The target is ketohydroxyglutarate aldolase from Azospirillaceae.

Target sequence: MPKITVNVLIADDKMDKFDEVIRACRRAGLQVEQEMPLTGTVTGLIESDVFDSLREIEGVSAVEVSRHIRTPPPIDQIQ

Starting nanobody, numbered sequentially like the target: QVQLVESGGGLAKPGGSLRLSCVATGTISRLALWGWYRQAPGKDRELVAEINGFGQTYYADSVKGRFTISRDDAKNAVYLQMSDLKSEDTAVYYCNILDLVRRGGRLKIEEYWGQGTRVTVSS

Here is the predicted structure of the unmutated complex.
Amino acid sequence: MPKITVNVLIADDKMDKFDEVIRACRRAGLQVEQEMPLTGTVTGLIESDVFDSLREIEGVSAVEVSRHIRTPPPIDQIQ
Amino acid sequence: QVQLVESGGGLAKPGGSLRLSCVATGTISRLALWGWYRQAPGKDRELVAEINGFGQTYYADSVKGRFTISRDDAKNAVYLQMSDLKSEDTAVYYCNILDLVRRGGRLKIEEYWGQGTRVTVSS
């Protein structure tokens, strides 16, 4: 099953621990592709069945799934 | 209680190889993040390589293609194969484990460090 791309937003009050939160995301299975410390955002790939744990990490305020690189489900169309 | 024991450091010539080992005692989550860090005299400690419980790896740009991290969960160990060593690789190398533990409704970081093993690459 292919991985999904997510955007992880670091909480404003945890910006001084940005690298520590990124390491926690890596432990949770995030394959980091881009870090944007000034905006507190990290983009990366994660297995779709484990990405919910990112939301529970202290210092993560939001996790958004990117539609651009999600694998669509197979389409069975008979016409 | 987790303790990390590093070994395999020593003296190498430029272009040579060394293999570092780190064995943990105690209970380690299979999902924990293992890492190697290094600190040269007068410099900040820096990440060298990491591997998580999903087999994903990360390498600092300065070591890509020369160093390989691997883990053996059955032996509770992580390794760093260092090849094509350069004088800039001279440092104390530290093993690290980062894990997540649930406290309340959040996952909080729990971290362990080894004592370090010295690597010297003399020109």

Every structure and effect described here is a computed prediction, and none rests on measured binding.

Trial 1. Is the Y58N variant worse at binding than the starting design, our first incumbent?

Prediction: Yes, far worse. The binder's Tyr58, in CDR2, rests against the target's Arg26, and the variant cannot be placed reliably on the target. Asparagine probably offers too little surface to support the long arginine side chain.

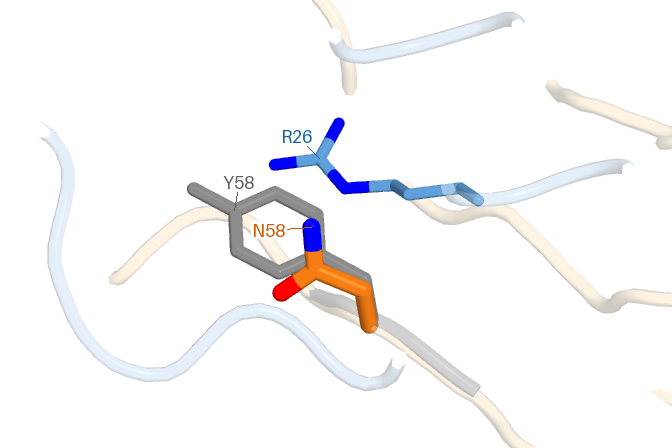
Y58N overlaid on the earlier pose, with the old side chain gray, the new one orange and the target's Arg26 blue. Only one of the repeated predictions is pictured each time, with dashes for its possible hydrogen bonds; the text counts only contacts that most of the models share.

Trial 2. What happens to binding when the binder carries L33Y?

Prediction: It probably deteriorates sharply. Leu33, in CDR1, lies against Arg23 and Arg27 on a target helix. No dependable pose emerges with tyrosine, whose ring may crowd these arginines.

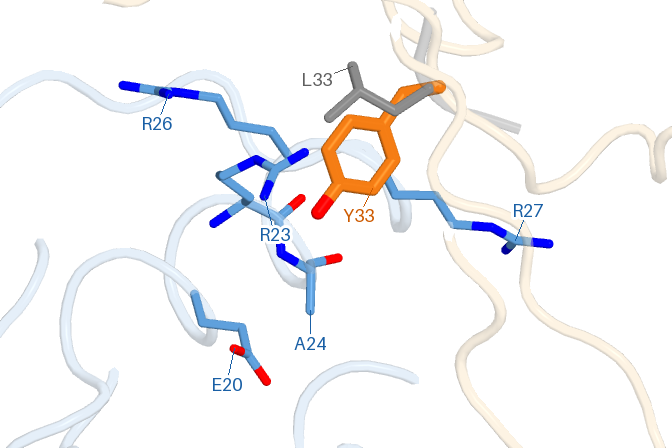
L33Y overlaid on the earlier pose, near the target's Arg23, Arg26 and Arg27.

Trial 3. True or false: L100I strengthens binding.

Prediction: False; binding gets much weaker. Leu100, in CDR3, nestles among the target's Ala24, Arg27 and Ile57, whereas the variant has no well-defined pose. Isoleucine is similarly hydrophobic but branches nearer the backbone, so shape seems to matter here.

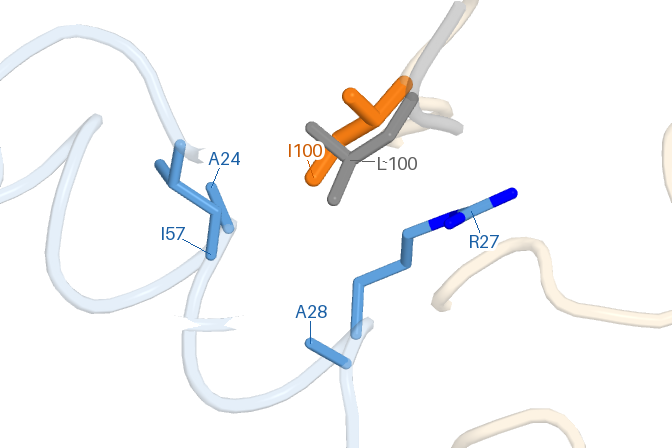
L100I beside the target's Ala24, Arg27, Ala28 and Ile57.

Trial 4. Do L33I and Q56H together make a better or a worse binder?

Prediction: A far worse one, with an uncertain pose. In the incumbent, Leu33 contacts the target's Arg23 and Arg27, while Gln56 in CDR2 hydrogen-bonds to the backbone of the target's Gly29. Altered branching or a stiffer polar side chain could disturb these contacts, but their effects cannot be separated.

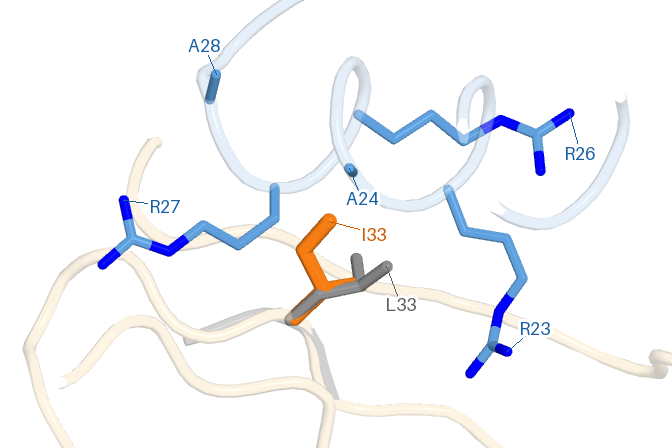
L33I overlaid on the earlier pose, near the target's Arg23, Arg26 and Arg27.

Trial 5. Is the variant with E50A and R102F worse at binding than the incumbent?

Prediction: Yes, much worse. Glu50 in CDR2 forms salt bridges with the target's Arg23 and Arg26, and Arg102 in CDR3 pairs with the target's Glu56. Both substitutions remove a complementary charge, and either could explain why no trustworthy pose remains.

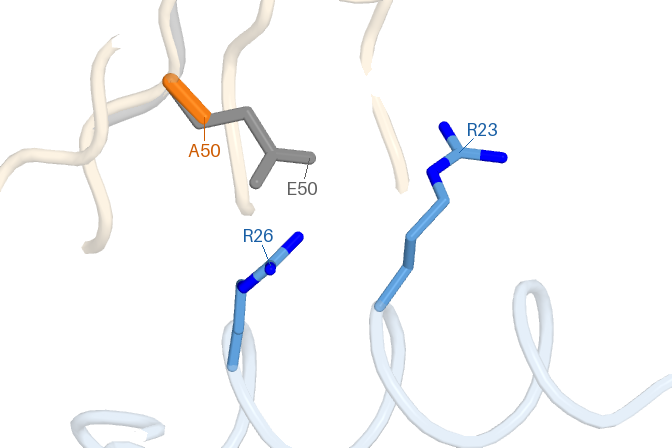
E50A overlaid on the earlier pose, beside the target's Arg23 and Arg26.

Trial 6. What happens to binding with R102T alone?

Prediction: It probably falls steeply, and again the pose is unresolved. Short, neutral threonine cannot reproduce Arg102's salt bridge to the target's Glu56. Changing this position alone is enough to do harm, which suggests that the charge pair anchors CDR3.

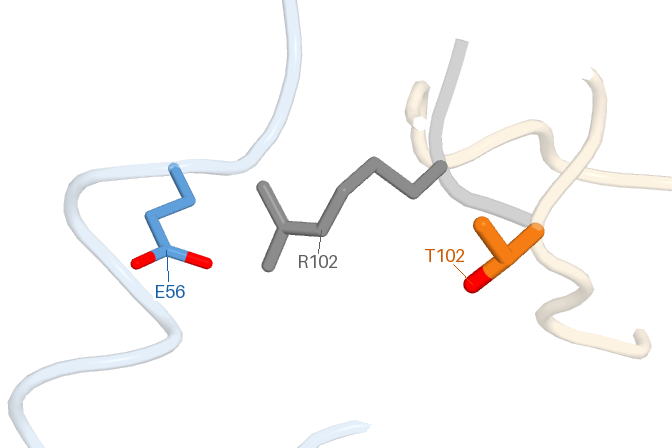
R102T overlaid on the earlier pose, beside the target's Glu56.

Trial 7. True or false: L33D with G105K strengthens binding.

Prediction: False; binding weakens greatly. Aspartate might seem suited to the target's Arg23 and Arg27, but burying a charge where Leu33 sits can be costly. Gly105 in CDR3 has no lasting target contact, though its flexibility may help the loop turn. Without a reliable pose, the cause stays open.

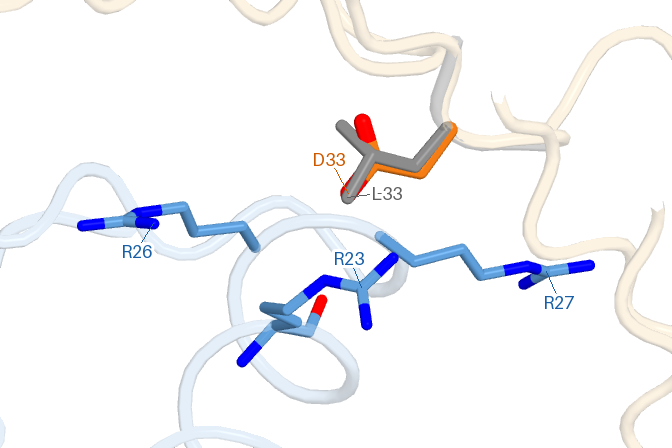
L33D overlaid on the earlier pose, near the target's Arg23, Arg26 and Arg27.

Trial 8. Does combining L33F and Q56M yield a better or a worse binder?

Prediction: A much worse one, with no convincing pose. Phenylalanine adds bulk where Leu33 meets the target's Arg23 and Arg27, and methionine cannot supply Gln56's hydrogen bond to the target's Gly29. Crowding would echo L33Y, but either substitution may be responsible.

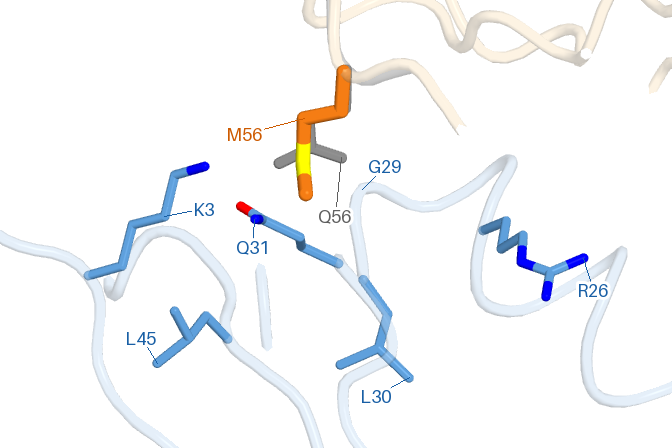
Q56M overlaid on the earlier pose, near the target's Gly29, Leu30 and Gln31.

Trial 9. Is the L98Y variant worse at binding than the incumbent?

Prediction: Yes, by a wide margin. Leu98 in CDR3 leans on the target's Arg23 and Arg27, and tyrosine leaves the pose uncertain. Its hydroxyl may lack a partner, or its ring may lack room among the present neighbors.

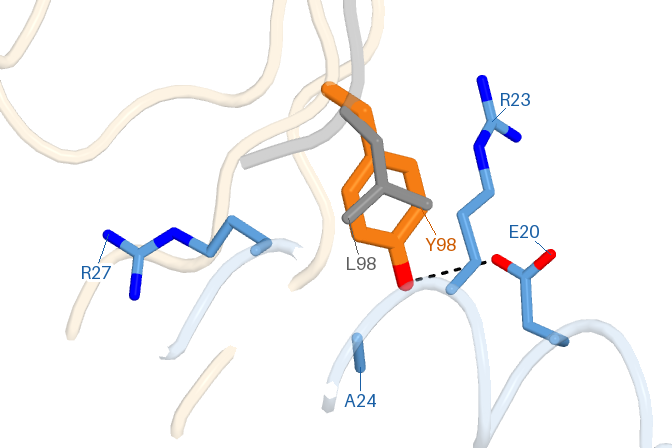
L98Y beside the target's Glu20, Arg23, Ala24 and Arg27.

Trial 10. What happens to binding when the binder carries E50D?

Prediction: It probably improves. Glu50 bridges to the target's Arg23 and Arg26, while the shorter Asp50 retains only the Arg26 pairing. The contacts do not explain the gain, though a compact acid may fit more easily. E50D is carried forward in the new incumbent.

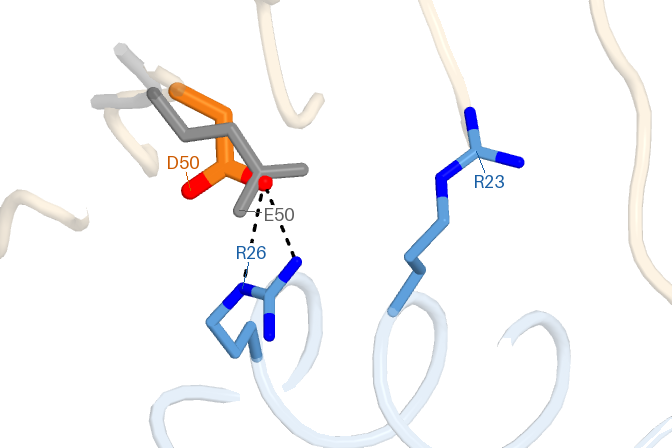
E50D beside the target's Arg23 and Arg26.

Trial 11. True or false: adding A32V and I109P strengthens binding.

Prediction: True, binding improves. Val32 in CDR1 only grazes the target's Arg27, as alanine did. In CDR3, Pro109 keeps Ile109's contact with the target's Glu20 but gives up Ala24. Proline may stiffen the loop usefully, though neither substitution is tested alone. Both join the incumbent.

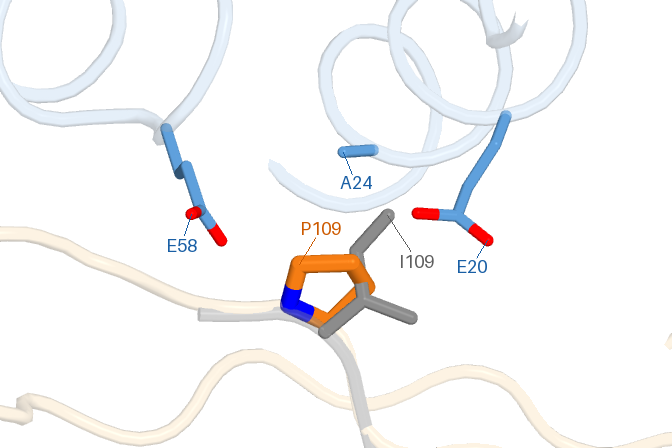
I109P beside the target's Glu20, Ala24 and Glu58.

Trial 12. Do L31D and L107H make this a better or a worse binder?

Prediction: A worse binder. Position 31 in CDR1 keeps its backbone hydrogen bond to the target's Arg27. In CDR3, His107 preserves the backbone pairing with the target's Glu56 and Glu58 but loses leucine's contact with Ile57. The binder's Phe54 also leaves the target's Ala28. Reduced hydrophobic contact is a plausible cause, although L31D may contribute.

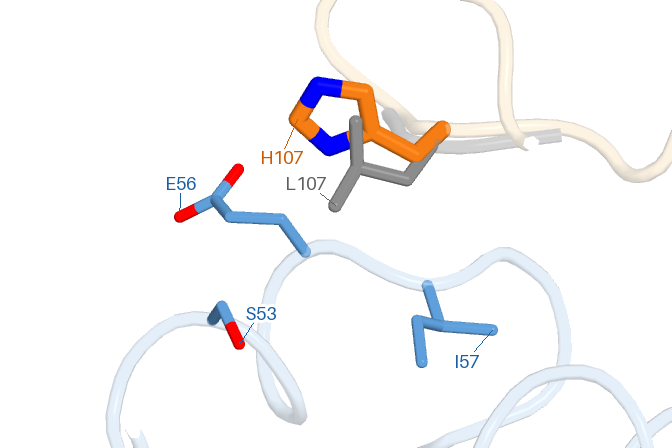
L107H beside the target's Ser53, Glu56 and Ile57.

Trial 13. Is the variant with Q56T and P109Y worse at binding than the incumbent?

Prediction: Yes, far worse. The binder's Gln56 now rests on the target's Gln31, and threonine does likewise. Tyr109 trades the target's Glu20 for Val21 and Ala24, and hydrogen-bonds to the Glu58 backbone. These contacts do not account for the drop; a change in loop shape might.

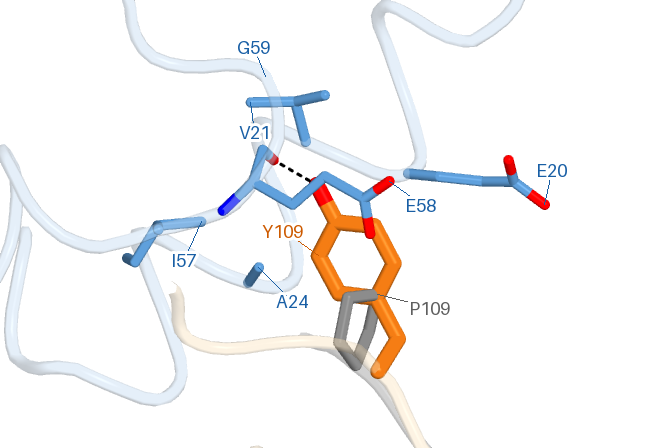
P109Y near the target's Glu20, Val21, Ala24 and Glu58.

Trial 14. What happens to binding with L100W and R106W?

Prediction: It probably deteriorates greatly, and no credible pose is found. Tryptophan may overfill Leu100's niche among the target's Ala24, Arg27 and Ile57. It is also unlikely to reproduce the hydrogen bonds from Arg106, in CDR3, to the backbone of the target's Ile57 and Val60. Either could be decisive.

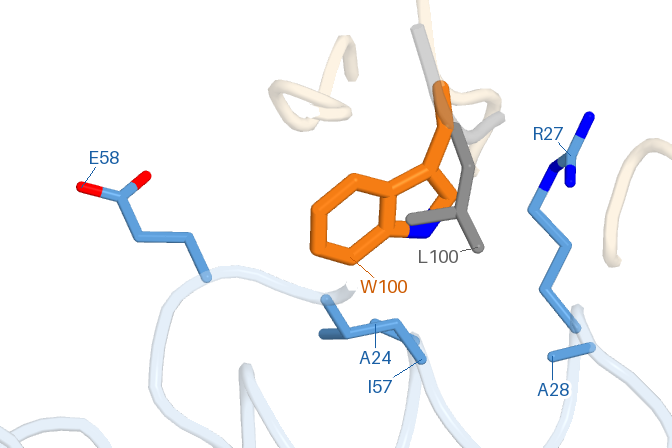
L100W near the target's Ala24, Arg27 and Ile57.

Trial 15. True or false: L33S with L98F strengthens binding.

Prediction: True, binding improves. Ser33 merely brushes the target's Arg23 and Arg27, while Phe98 keeps leucine's contacts with them and extends to Glu20 and Ala24. The binder's Asp50 gains a salt bridge to Arg23, and both it and framework Leu47 now lie against that arginine.

Shrinking position 33 may make room for the ring at 98. L98Y had both a hydroxyl and Leu33 to contend with, so either could explain the contrast. The gain belongs to the pair, and both enter the incumbent.

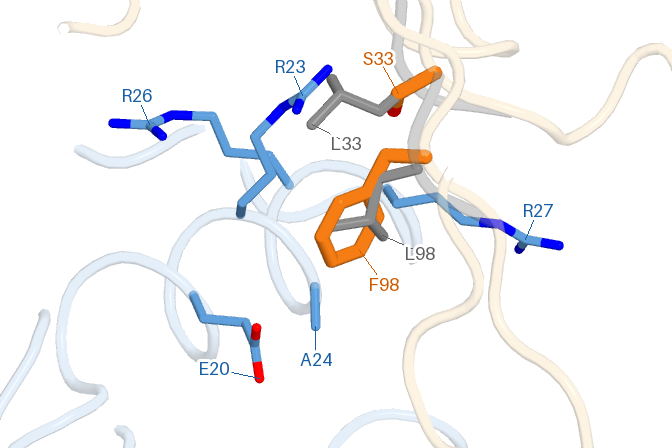
L98F and L33S beside the target's Glu20, Arg23, Ala24, Arg26 and Arg27.

Trial 16. Do F54Q and R106S produce a better or a worse binder?

Prediction: A far worse one. Phe54 in CDR2 covers the target's Ala28 and Gly29, whereas glutamine only skims that area. Ser106 loses arginine's hydrogen bonds to the target's Ile57 and Val60 backbone. The pose shifts: the binder's Ser33 and Tyr37 gain hydrogen bonds to the target's Arg27, but Leu31 loses its own, and Leu47 and Asp50 no longer press against the target's Arg23. The two positions may jointly hold the binder in register.

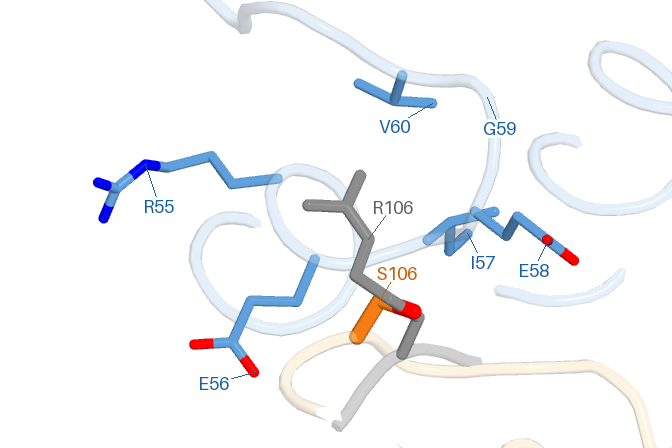
R106S near the target's Glu56, Ile57, Glu58 and Val60.

Trial 17. Is the variant with L31R and G35R worse at binding than the incumbent?

Prediction: Yes, much worse. Arg31 keeps the backbone hydrogen bond to the target's Arg27. In CDR1, Gly35 hardly meets the target's Arg23, but Arg35 puts a positive charge against it, and the binder's Leu47 and Asp50 lose their hold there. New contacts from Phe54 to the target's Val50 and from Gln56 to its Gly29 do not compensate. Repulsion and crowding are likely causes, though G35R is not isolated.

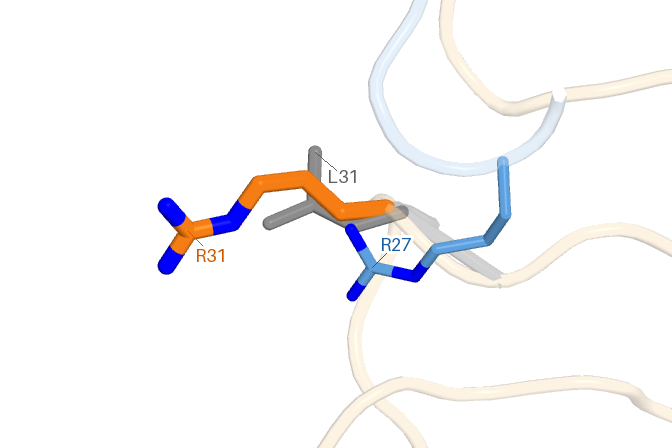
L31R beside the target's Arg27.

The best design overall comes from trial 15 and carries A32V, L33S, E50D, L98F and I109P. It is predicted to bind far better than the start, with a confidently modelled interface.

Final sequence: QVQLVESGGGLAKPGGSLRLSCVATGTISRLVSWGWYRQAPGKDRELVADINGFGQTYYADSVKGRFTISRDDAKNAVYLQMSDLKSEDTAVYYCNIFDLVRRGGRLKPEEYWGQGTRVTVSS

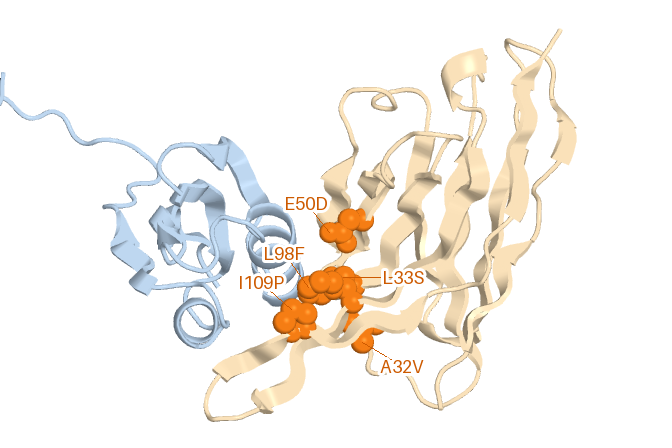
The final complex, with the target pale blue, the binder pale orange and the side chains that differ from the start as orange spheres.

The predictions favor a binder that surrounds the target's helical Arg23, Arg26 and Arg27 with acids, hydrogen-bond partners and fitted nonpolar surfaces. On the binder, Asp50, Tyr37 and Asn96 engage Arg23, Asp99 pairs with Arg27, and Tyr58 supports Arg26 while Asn52 bonds to its backbone. Phenylalanine at 98 is favored together with a small serine at 33, leucine at 100 suits the niche by the target's Ala24 and Ile57, and Phe54 covers its Ala28 and Gly29.

Toward the target's Glu56 to Val60 stretch, the predictions favor arginine at binder position 102 for a salt bridge, arginine at 106 for hydrogen bonds to the backbone, and leucine at 107. Proline at 109 is favored in company with Val32.

They disfavor shrinking Tyr58, reshaping Leu100, removing the charge at 102, and tyrosine at 33 or, with Leu33 present, at 98. Less certainly, since the evidence comes from paired substitutions, they argue against added positive charge beside the target's Arg23 and polar replacements for the binder's Phe54 or Leu107.